# Designing a minibinder for an Actinomycetes heme-binding protein

Target, a heme-binding protein from Actinomycetes: MSSLTLAAAEEIIEAAHKRAQAIGKAVSVAVVDAGGFPIAIRRPDGARPLTPDIARAKAYTAAVMQRPGKMLKKWQESQPVFFSQLSQLPGAALPIMAAEGSVTVKKDGEVVGGLGIAGGTAEEDQLIAEEVLEALGYELEFAAWGVAGSPAGKDR

Starting binder: GEEEDEEEEEEREFNKAFENFLKNVAKRFKLELKFMSPKEQIEYVKILIELLQQILKESVLNEEQAKLAKERIEALKKLLKEVEKRYKEEDEEQ

Computed backbone of the complex, before any changes:
């Protein structure tokens, strides 16, 4: 029922490309469904050839973990052997790439897909993803998490 | 106290991410199984069980993470019995 359509994926990609262009960047963008299966991947002219693969791995990671890559990055850094083992399991389709620019696509309280952006700086990739999803009316799950790197915050 | 609440919430979020990943692996794996022979299915499910058991043994997991991994292992063992039964029935028809 909550499947992300090709039309929605193309809308996200177009908005992300326009946003990146406005800051002088060429970024590859990948959109996957909630199972991590690709819907659309676009490399614009000027983007480096590896960026669509990176974008796809970022989108996959957010979708299959149901969490933004920025949140997962802390855990990957603290438990790198564990994350390496997860990437080697039968049925793991791609390496886990827990990084900025890896975000859930969430609607009506449900993660319906993943979005991956690669080609800018880490901060640029993340900002483009956030702004595009907000502008198109998707929920910014990671906004609640980004204040402290933890859901509890830092008010102690 | 408050530090314990923050650690518990972070662990809960990690456990949810881990559980979601394992569910996705199982779903994707299940899609692949229908294109495998029963013998291949048995081998593949055994490998996944063994790798999850290795993660349980060798990785630093808290009690809840270990419980989630054990639950997944039990679900895979149940699947293995179903596939083995089907393989035995097909063998006997030949």
């Amino acid at each position: 029922m909550s499947s992300l359509t090709l039309a929605a994926a193309e809308e996200i990609i177009e908005a992300a490309h326009k946003r990146a262009q406005a800051i002088g960047k060429a970024v590859s963008v990948a959109v996957v469904d909630a199972g991590g299966f690709p819907i659309a991947i676009r490399r614009p002219d000027g983007a480096r050839p590896l960026t669509p693969d990176i974008a796809r791995a970022k989108a996959y990671t957010a979708a299959v973990m149901q969490r933004p890559g920025k949140m997962l990055k802390k855990w990957q850094e603290s438990q790198p052997v564990f994350f390496s083992q997860l990437s080697q399991l039968p049925g793991a389709a791609l390496p886990i790439m827990a990084a900025e620019g890896s975000v859930t696509v969430k609607k009506d309280g449900e993660v319906v897909g993943g979005l991956g952006i690669a080609g800018g700086t880490a901060e640029e990739d993340q900002l483009i993803a956030e702004e595009v999803l907000e502008a198109l009316g998707y929920e910014l799950e990671f906004a609640a998490w980004g204040v402290a790197g933890s859901p509890a915050g830092k008010d102690r | 106290g408050e530090e314990e609440d923050e650690e518990e919430e972070e662990e809960r979020e990690f456990n949810k991410a881990f559980e979601n990943f394992l569910k996705n692996v199982a779903k994707r794996f299940k899609l692949e199984l229908k294109f495998m022979s029963p013998k291949e299915q048995i081998e593949y499910v055994k490998i996944l069980i063994e790798l999850l058991q290795q993660i349980l043994k060798e990785s630093v997991l808290n009690e809840e993470q270990a419980k989630l991994a054990k639950e997944r292992i039990e679900a895979l063992k149940k699947l293995l019995k179903e596939v083995e039964k089907r393989y035995k029935e097909e063998d006997e028809e030949q």

All structures and outcomes here are computed predictions, not laboratory measurements.

## 1. E6N

Glu6, in the binder's first helix, has no lasting contact with the target. Does E6N weaken binding?

No, predicted binding looks unaffected. Asn6 makes no lasting contact either, which probably explains the tie. The starting design remains the running best.

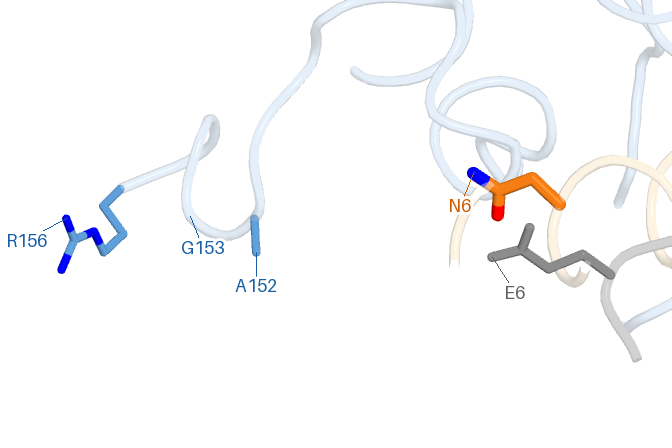
E6N near target Ala152, Gly153 and Arg156, with the old side chain gray, the new one orange and target residues blue. Each close-up shows one of several predicted models, with close polar atoms joined by dashes; a bond that most other predictions lack is treated as absent in the text.

## 2. K16Y/F21M

In the first helix, Lys16 lies against the target's like-charged Arg67. Phe21 nestles among target Val64, Met65, Leu86 and Ile96, with a backbone hydrogen bond to Val64. Can we adopt K16Y/F21M without losing binding?

No, predicted binding drops, and the candidate has no reliable placement on the target. Flexible methionine may fill that hydrophobic pocket less well than a ring, though Tyr16 could also be responsible.

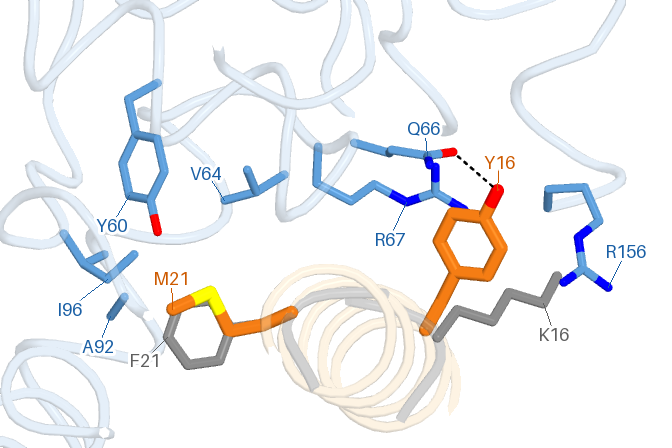
K16Y/F21M with target Val64, Arg67 and Ile96.

## 3. E13R/L22M

In the same helix, Glu13 forms a salt bridge with target Arg67 and touches Trp75, while Leu22 only grazes target Leu89. Is E13R/L22M predicted to improve on the running best?

No, it is a large step backward, with no dependable binding arrangement. Arginine at 13 would repel Arg67, a likely cause, although Met22 is not tested separately.

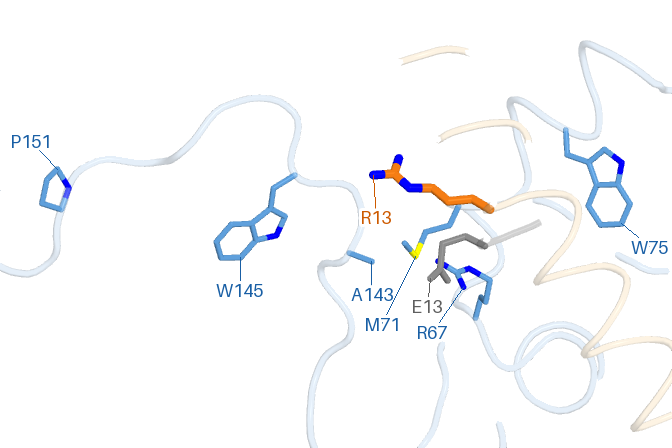
E13R with target Arg67, Met71 and Trp75.

## 4. E13K/E58R

Glu13 pairs with target Arg67, and Glu58, in the binder's second helix, brushes target Gln85. Is E13K/E58R an improvement or a regression?

A large predicted regression, leaving the binder's position uncertain. Arg58 may contribute, but this candidate and the previous one both put a positive charge where Arg67 had an acidic partner.

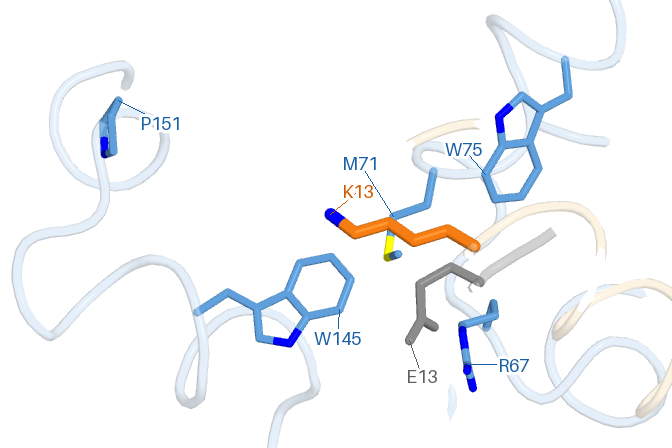
E13K with target Arg67, Met71 and Trp75.

## 5. L52Q

Leu52, in the second helix, rests on Leu89 in a target loop. Does L52Q come out better, worse or tied?

Worse, the prediction says, and no convincing complex emerges. A polar amide is probably a poor substitute for leucine against this greasy side chain.

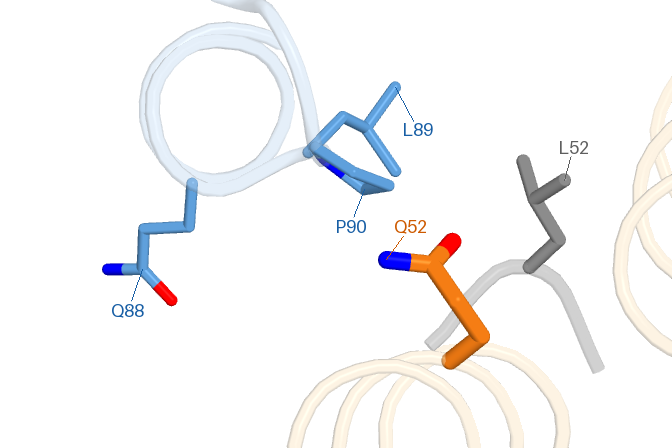
L52Q with target Gln88, Leu89 and Pro90.

## 6. F14M/A17L

In the first helix, Phe14 meets the target's aromatic Trp75, Phe82 and Phe83, and Ala17 sits against target Met65. What happens to binding with F14M/A17L?

It is predicted to weaken, with no trustworthy placement. Leucine may crowd a space that suits alanine, but its effect cannot be separated from methionine's.

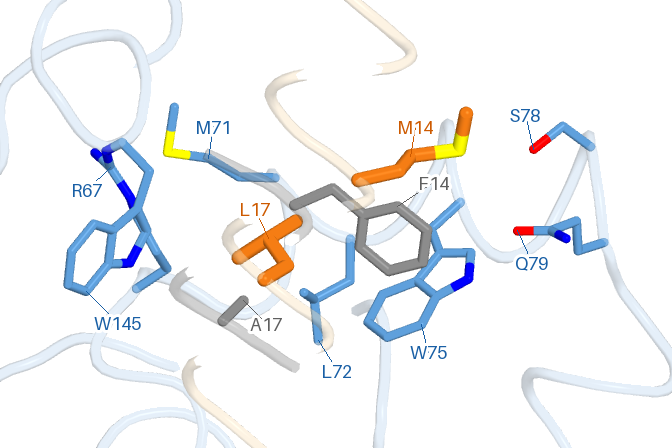
F14M/A17L with target Met71, Leu72 and Trp75.

## 7. F14L/N20D

Phe14 lies against the target's aromatic cluster, and Asn20, further along the helix, touches target Gln66. Does F14L/N20D weaken binding?

Yes, predicted binding falls, and the fit is unresolved. Leucine may suit the cluster poorly, or the new charge beside Gln66 may be unwelcome; the pair leaves this open.

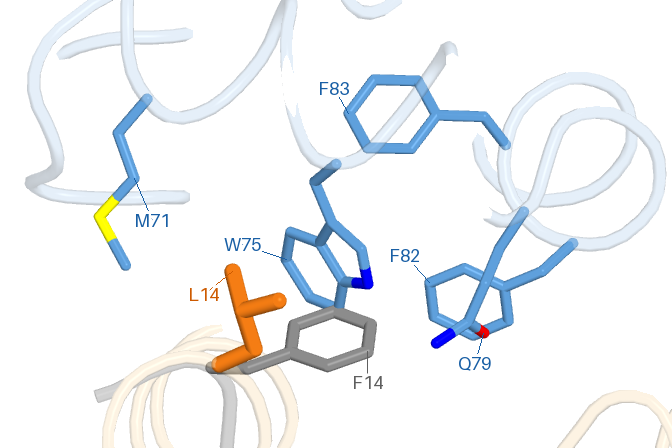
F14L with target Trp75, Phe82 and Phe83.

## 8. E10D/S59R

Glu10, in the first helix, forms a salt bridge with target Lys74. Ser59, in a binder loop, hydrogen-bonds to target Gln85. Can we make E10D/S59R and keep binding intact?

No, binding is expected to drop, and the model cannot place the binder confidently. Aspartate may be too short to reach Lys74, or arginine too bulky to replace serine.

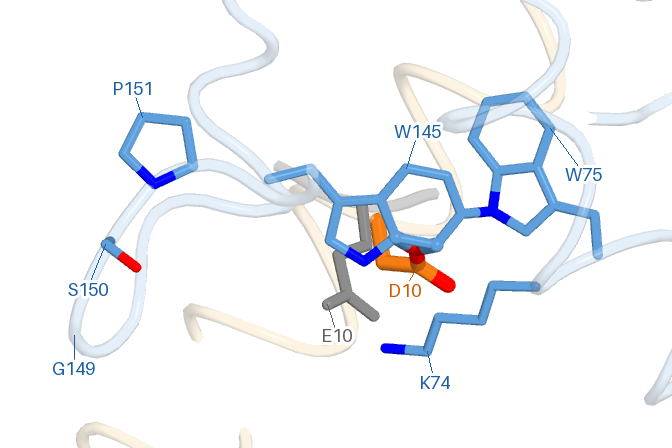
E10D with target Lys74 and Trp75.

## 9. E10W/A17K

Glu10 pairs with target Lys74, and little Ala17 touches target Met65. Is E10W/A17K predicted to beat the running best?

No, it falls far behind, without a clear binding position. Tryptophan cannot form the salt bridge, and lysine brings length and charge to a hydrophobic contact. Either could be costly.

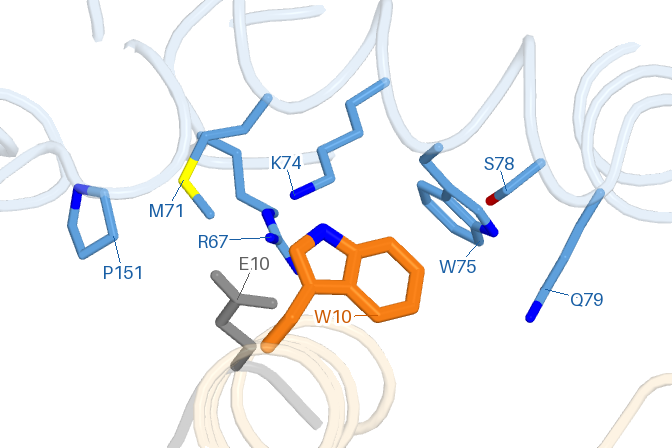
E10W with target Lys74 and Trp75.

## 10. L52Y

The binder's Leu52 leans on target Leu89. Is L52Y a gain or a loss for binding?

Neither; it is predicted to perform on par. Tyr52 keeps the Leu89 contact, suggesting that its ring supplies nonpolar surface that glutamine lacks. The starting design is still the running best.

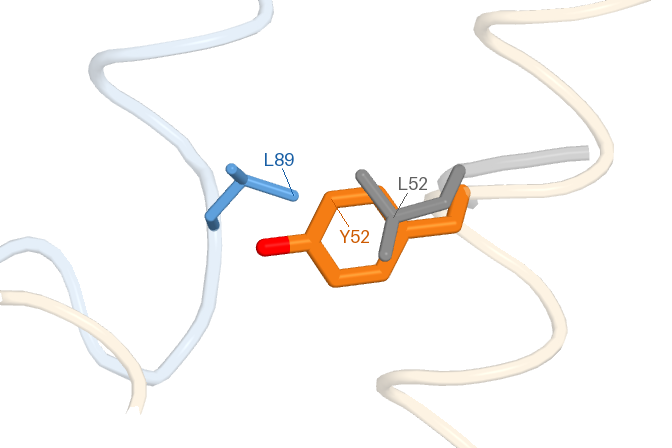
L52Y with target Leu89.

## 11. K16E/N24A

Lys16 sits beside the target's positive Arg67. Asn24, also in the first helix, touches target Val64 and hydrogen-bonds to the backbone of Gly35. Is K16E/N24A better, worse or tied?

Better, by prediction, and it becomes the running best. Glu16 forms a salt bridge with Arg67, while Ala24 keeps the Val64 contact but loses the hydrogen bond. Binder Glu10 and Ala17 also gain contact with target Trp75. Turning repulsion into attraction plausibly helps, although neither change is tested alone.

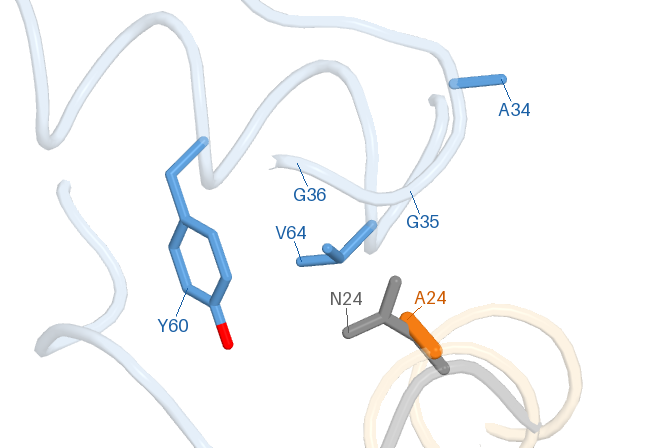
N24A with target Gly35, Tyr60 and Val64.

## 12. F14E

In the new running best, Phe14 touches target Trp75, Gln79, Phe82 and Phe83. What happens to binding if we choose F14E?

It is predicted to improve greatly, and the change is carried forward. Of those partners Glu14 keeps only Trp75, which binder Glu10 and Glu13 no longer touch. The contacts do not explain this gain. It does show that an aromatic ring is dispensable here, so ring loss alone is an unlikely explanation for the Met14 and Leu14 candidates.

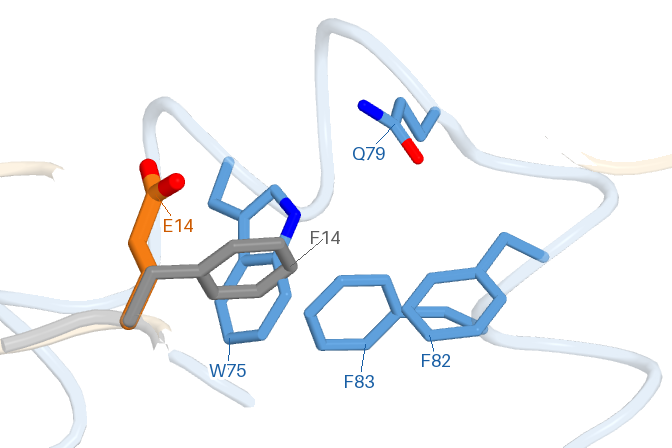
F14E with target Trp75, Gln79, Phe82 and Phe83.

## 13. E13D/K27M

Glu13 now touches target Met71 as well as pairing with Arg67. Lys27, later in the first helix, lies on target Phe37. Does E13D/K27M weaken binding?

No, computed binding is about the same, and the running best stays. Asp13 loses Met71 but keeps the salt bridge and adds a hydrogen bond to Arg67 involving backbone. Met27 still covers Phe37. Charge seems to matter more than length at 13.

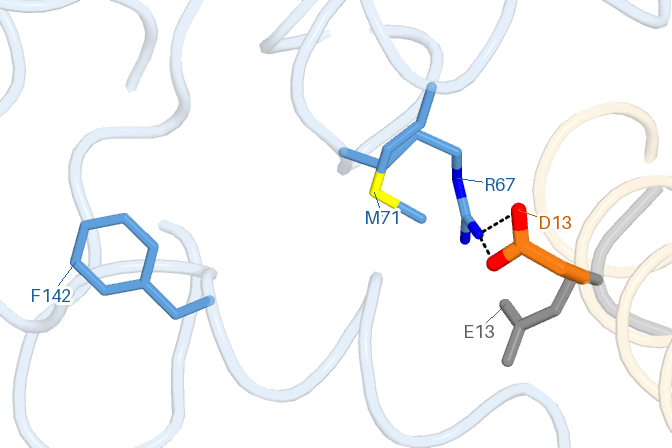
E13D with target Arg67 and Met71.

## 14. L52E

Leu52 still lies against target Leu89. Can we take L52E without sacrificing binding?

No, predicted binding declines, so Leu52 stays. Glu52 touches Leu89 and Pro90, but binder Tyr44 and Ile47 lose Pro90, and Ala17 shifts from target Met65 to Trp75. As with glutamine, a polar group seems ill suited to this hydrophobic loop.

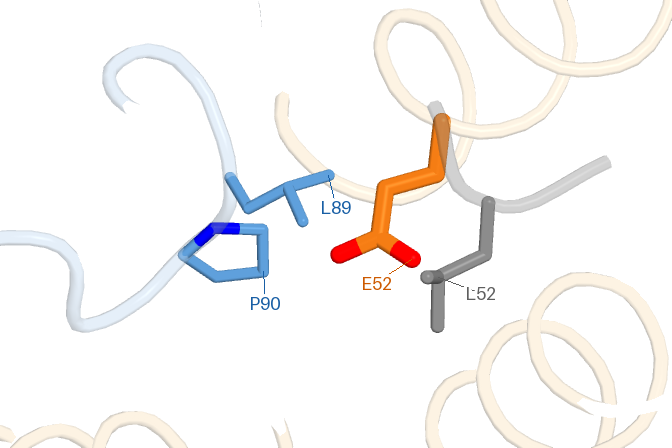
L52E with target Leu89 and Pro90.

## 15. F21Y/I47L

Phe21 occupies the target pocket of Val64, Met65, Leu86 and Ile96. Ile47, in the second helix, touches target Pro90. Is F21Y/I47L predicted to improve on the running best?

Yes, and it takes over. Tyr21 retains the pocket contacts and adds a hydrogen bond to the backbone of Leu86. Leu47 stays on Pro90, and binder Tyr44 gains a hydrogen bond to the backbone of target Gly91. These bonds may explain the gain, but the two changes cannot be credited separately.

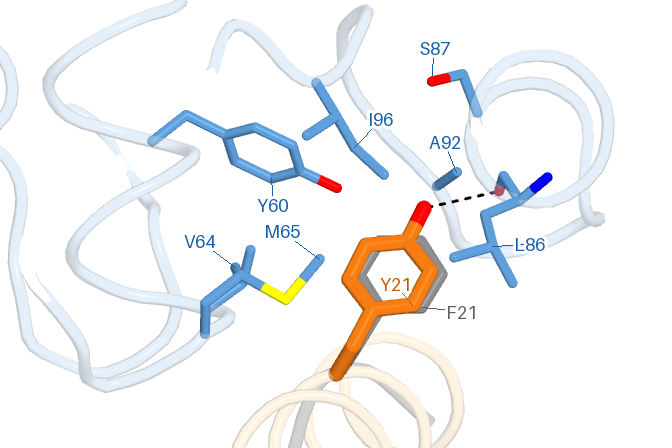
F21Y with target Val64, Met65, Leu86 and Ile96.

## What this target wants from a binder

The overall best carries F14E/K16E/F21Y/N24A/I47L and is predicted to bind far better than the start.

Final binder: GEEEDEEEEEEREENEAFENYLKAVAKRFKLELKFMSPKEQIEYVKLLIELLQQILKESVLNEEQAKLAKERIEALKKLLKEVEKRYKEEDEEQ

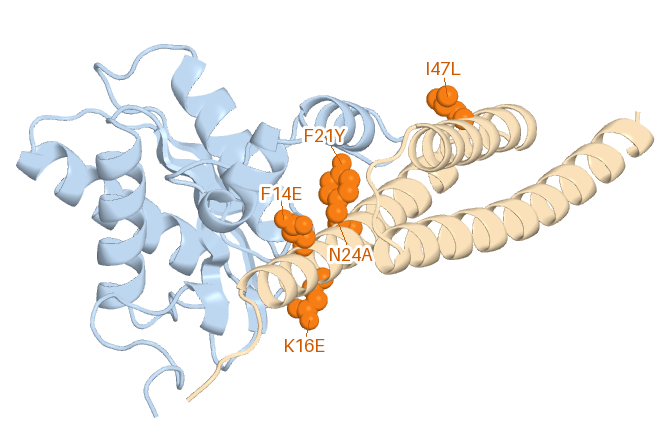
The final complex, with the target pale blue, the binder pale orange and changed side chains as orange spheres.

Along the binder's first helix, the predictions favor acids at 13 and 16 facing target Arg67, and glutamate at 14 beside Trp75. They favor a ring at 21 in the Val64, Met65, Leu86 and Ile96 pocket, where tyrosine also reaches the target's backbone. Alanine suits 17 and 24, against target Met65 and Val64. Most of this evidence comes from paired changes.

On the second helix, they favor nonpolar cover for target Leu89 and Pro90, supplied by Tyr44, Leu47, Leu48, Leu51 and Leu52, with tyrosine tolerated at 52. The modelled interface also sets binder Phe18, Ile55 and Leu61 on target Phe82, and binder Lys27, Arg28 and Leu31 on target Phe37.

The predictions argue against positive charge facing Arg67, glutamine or glutamate at 52 and, more tentatively, larger side chains at 17.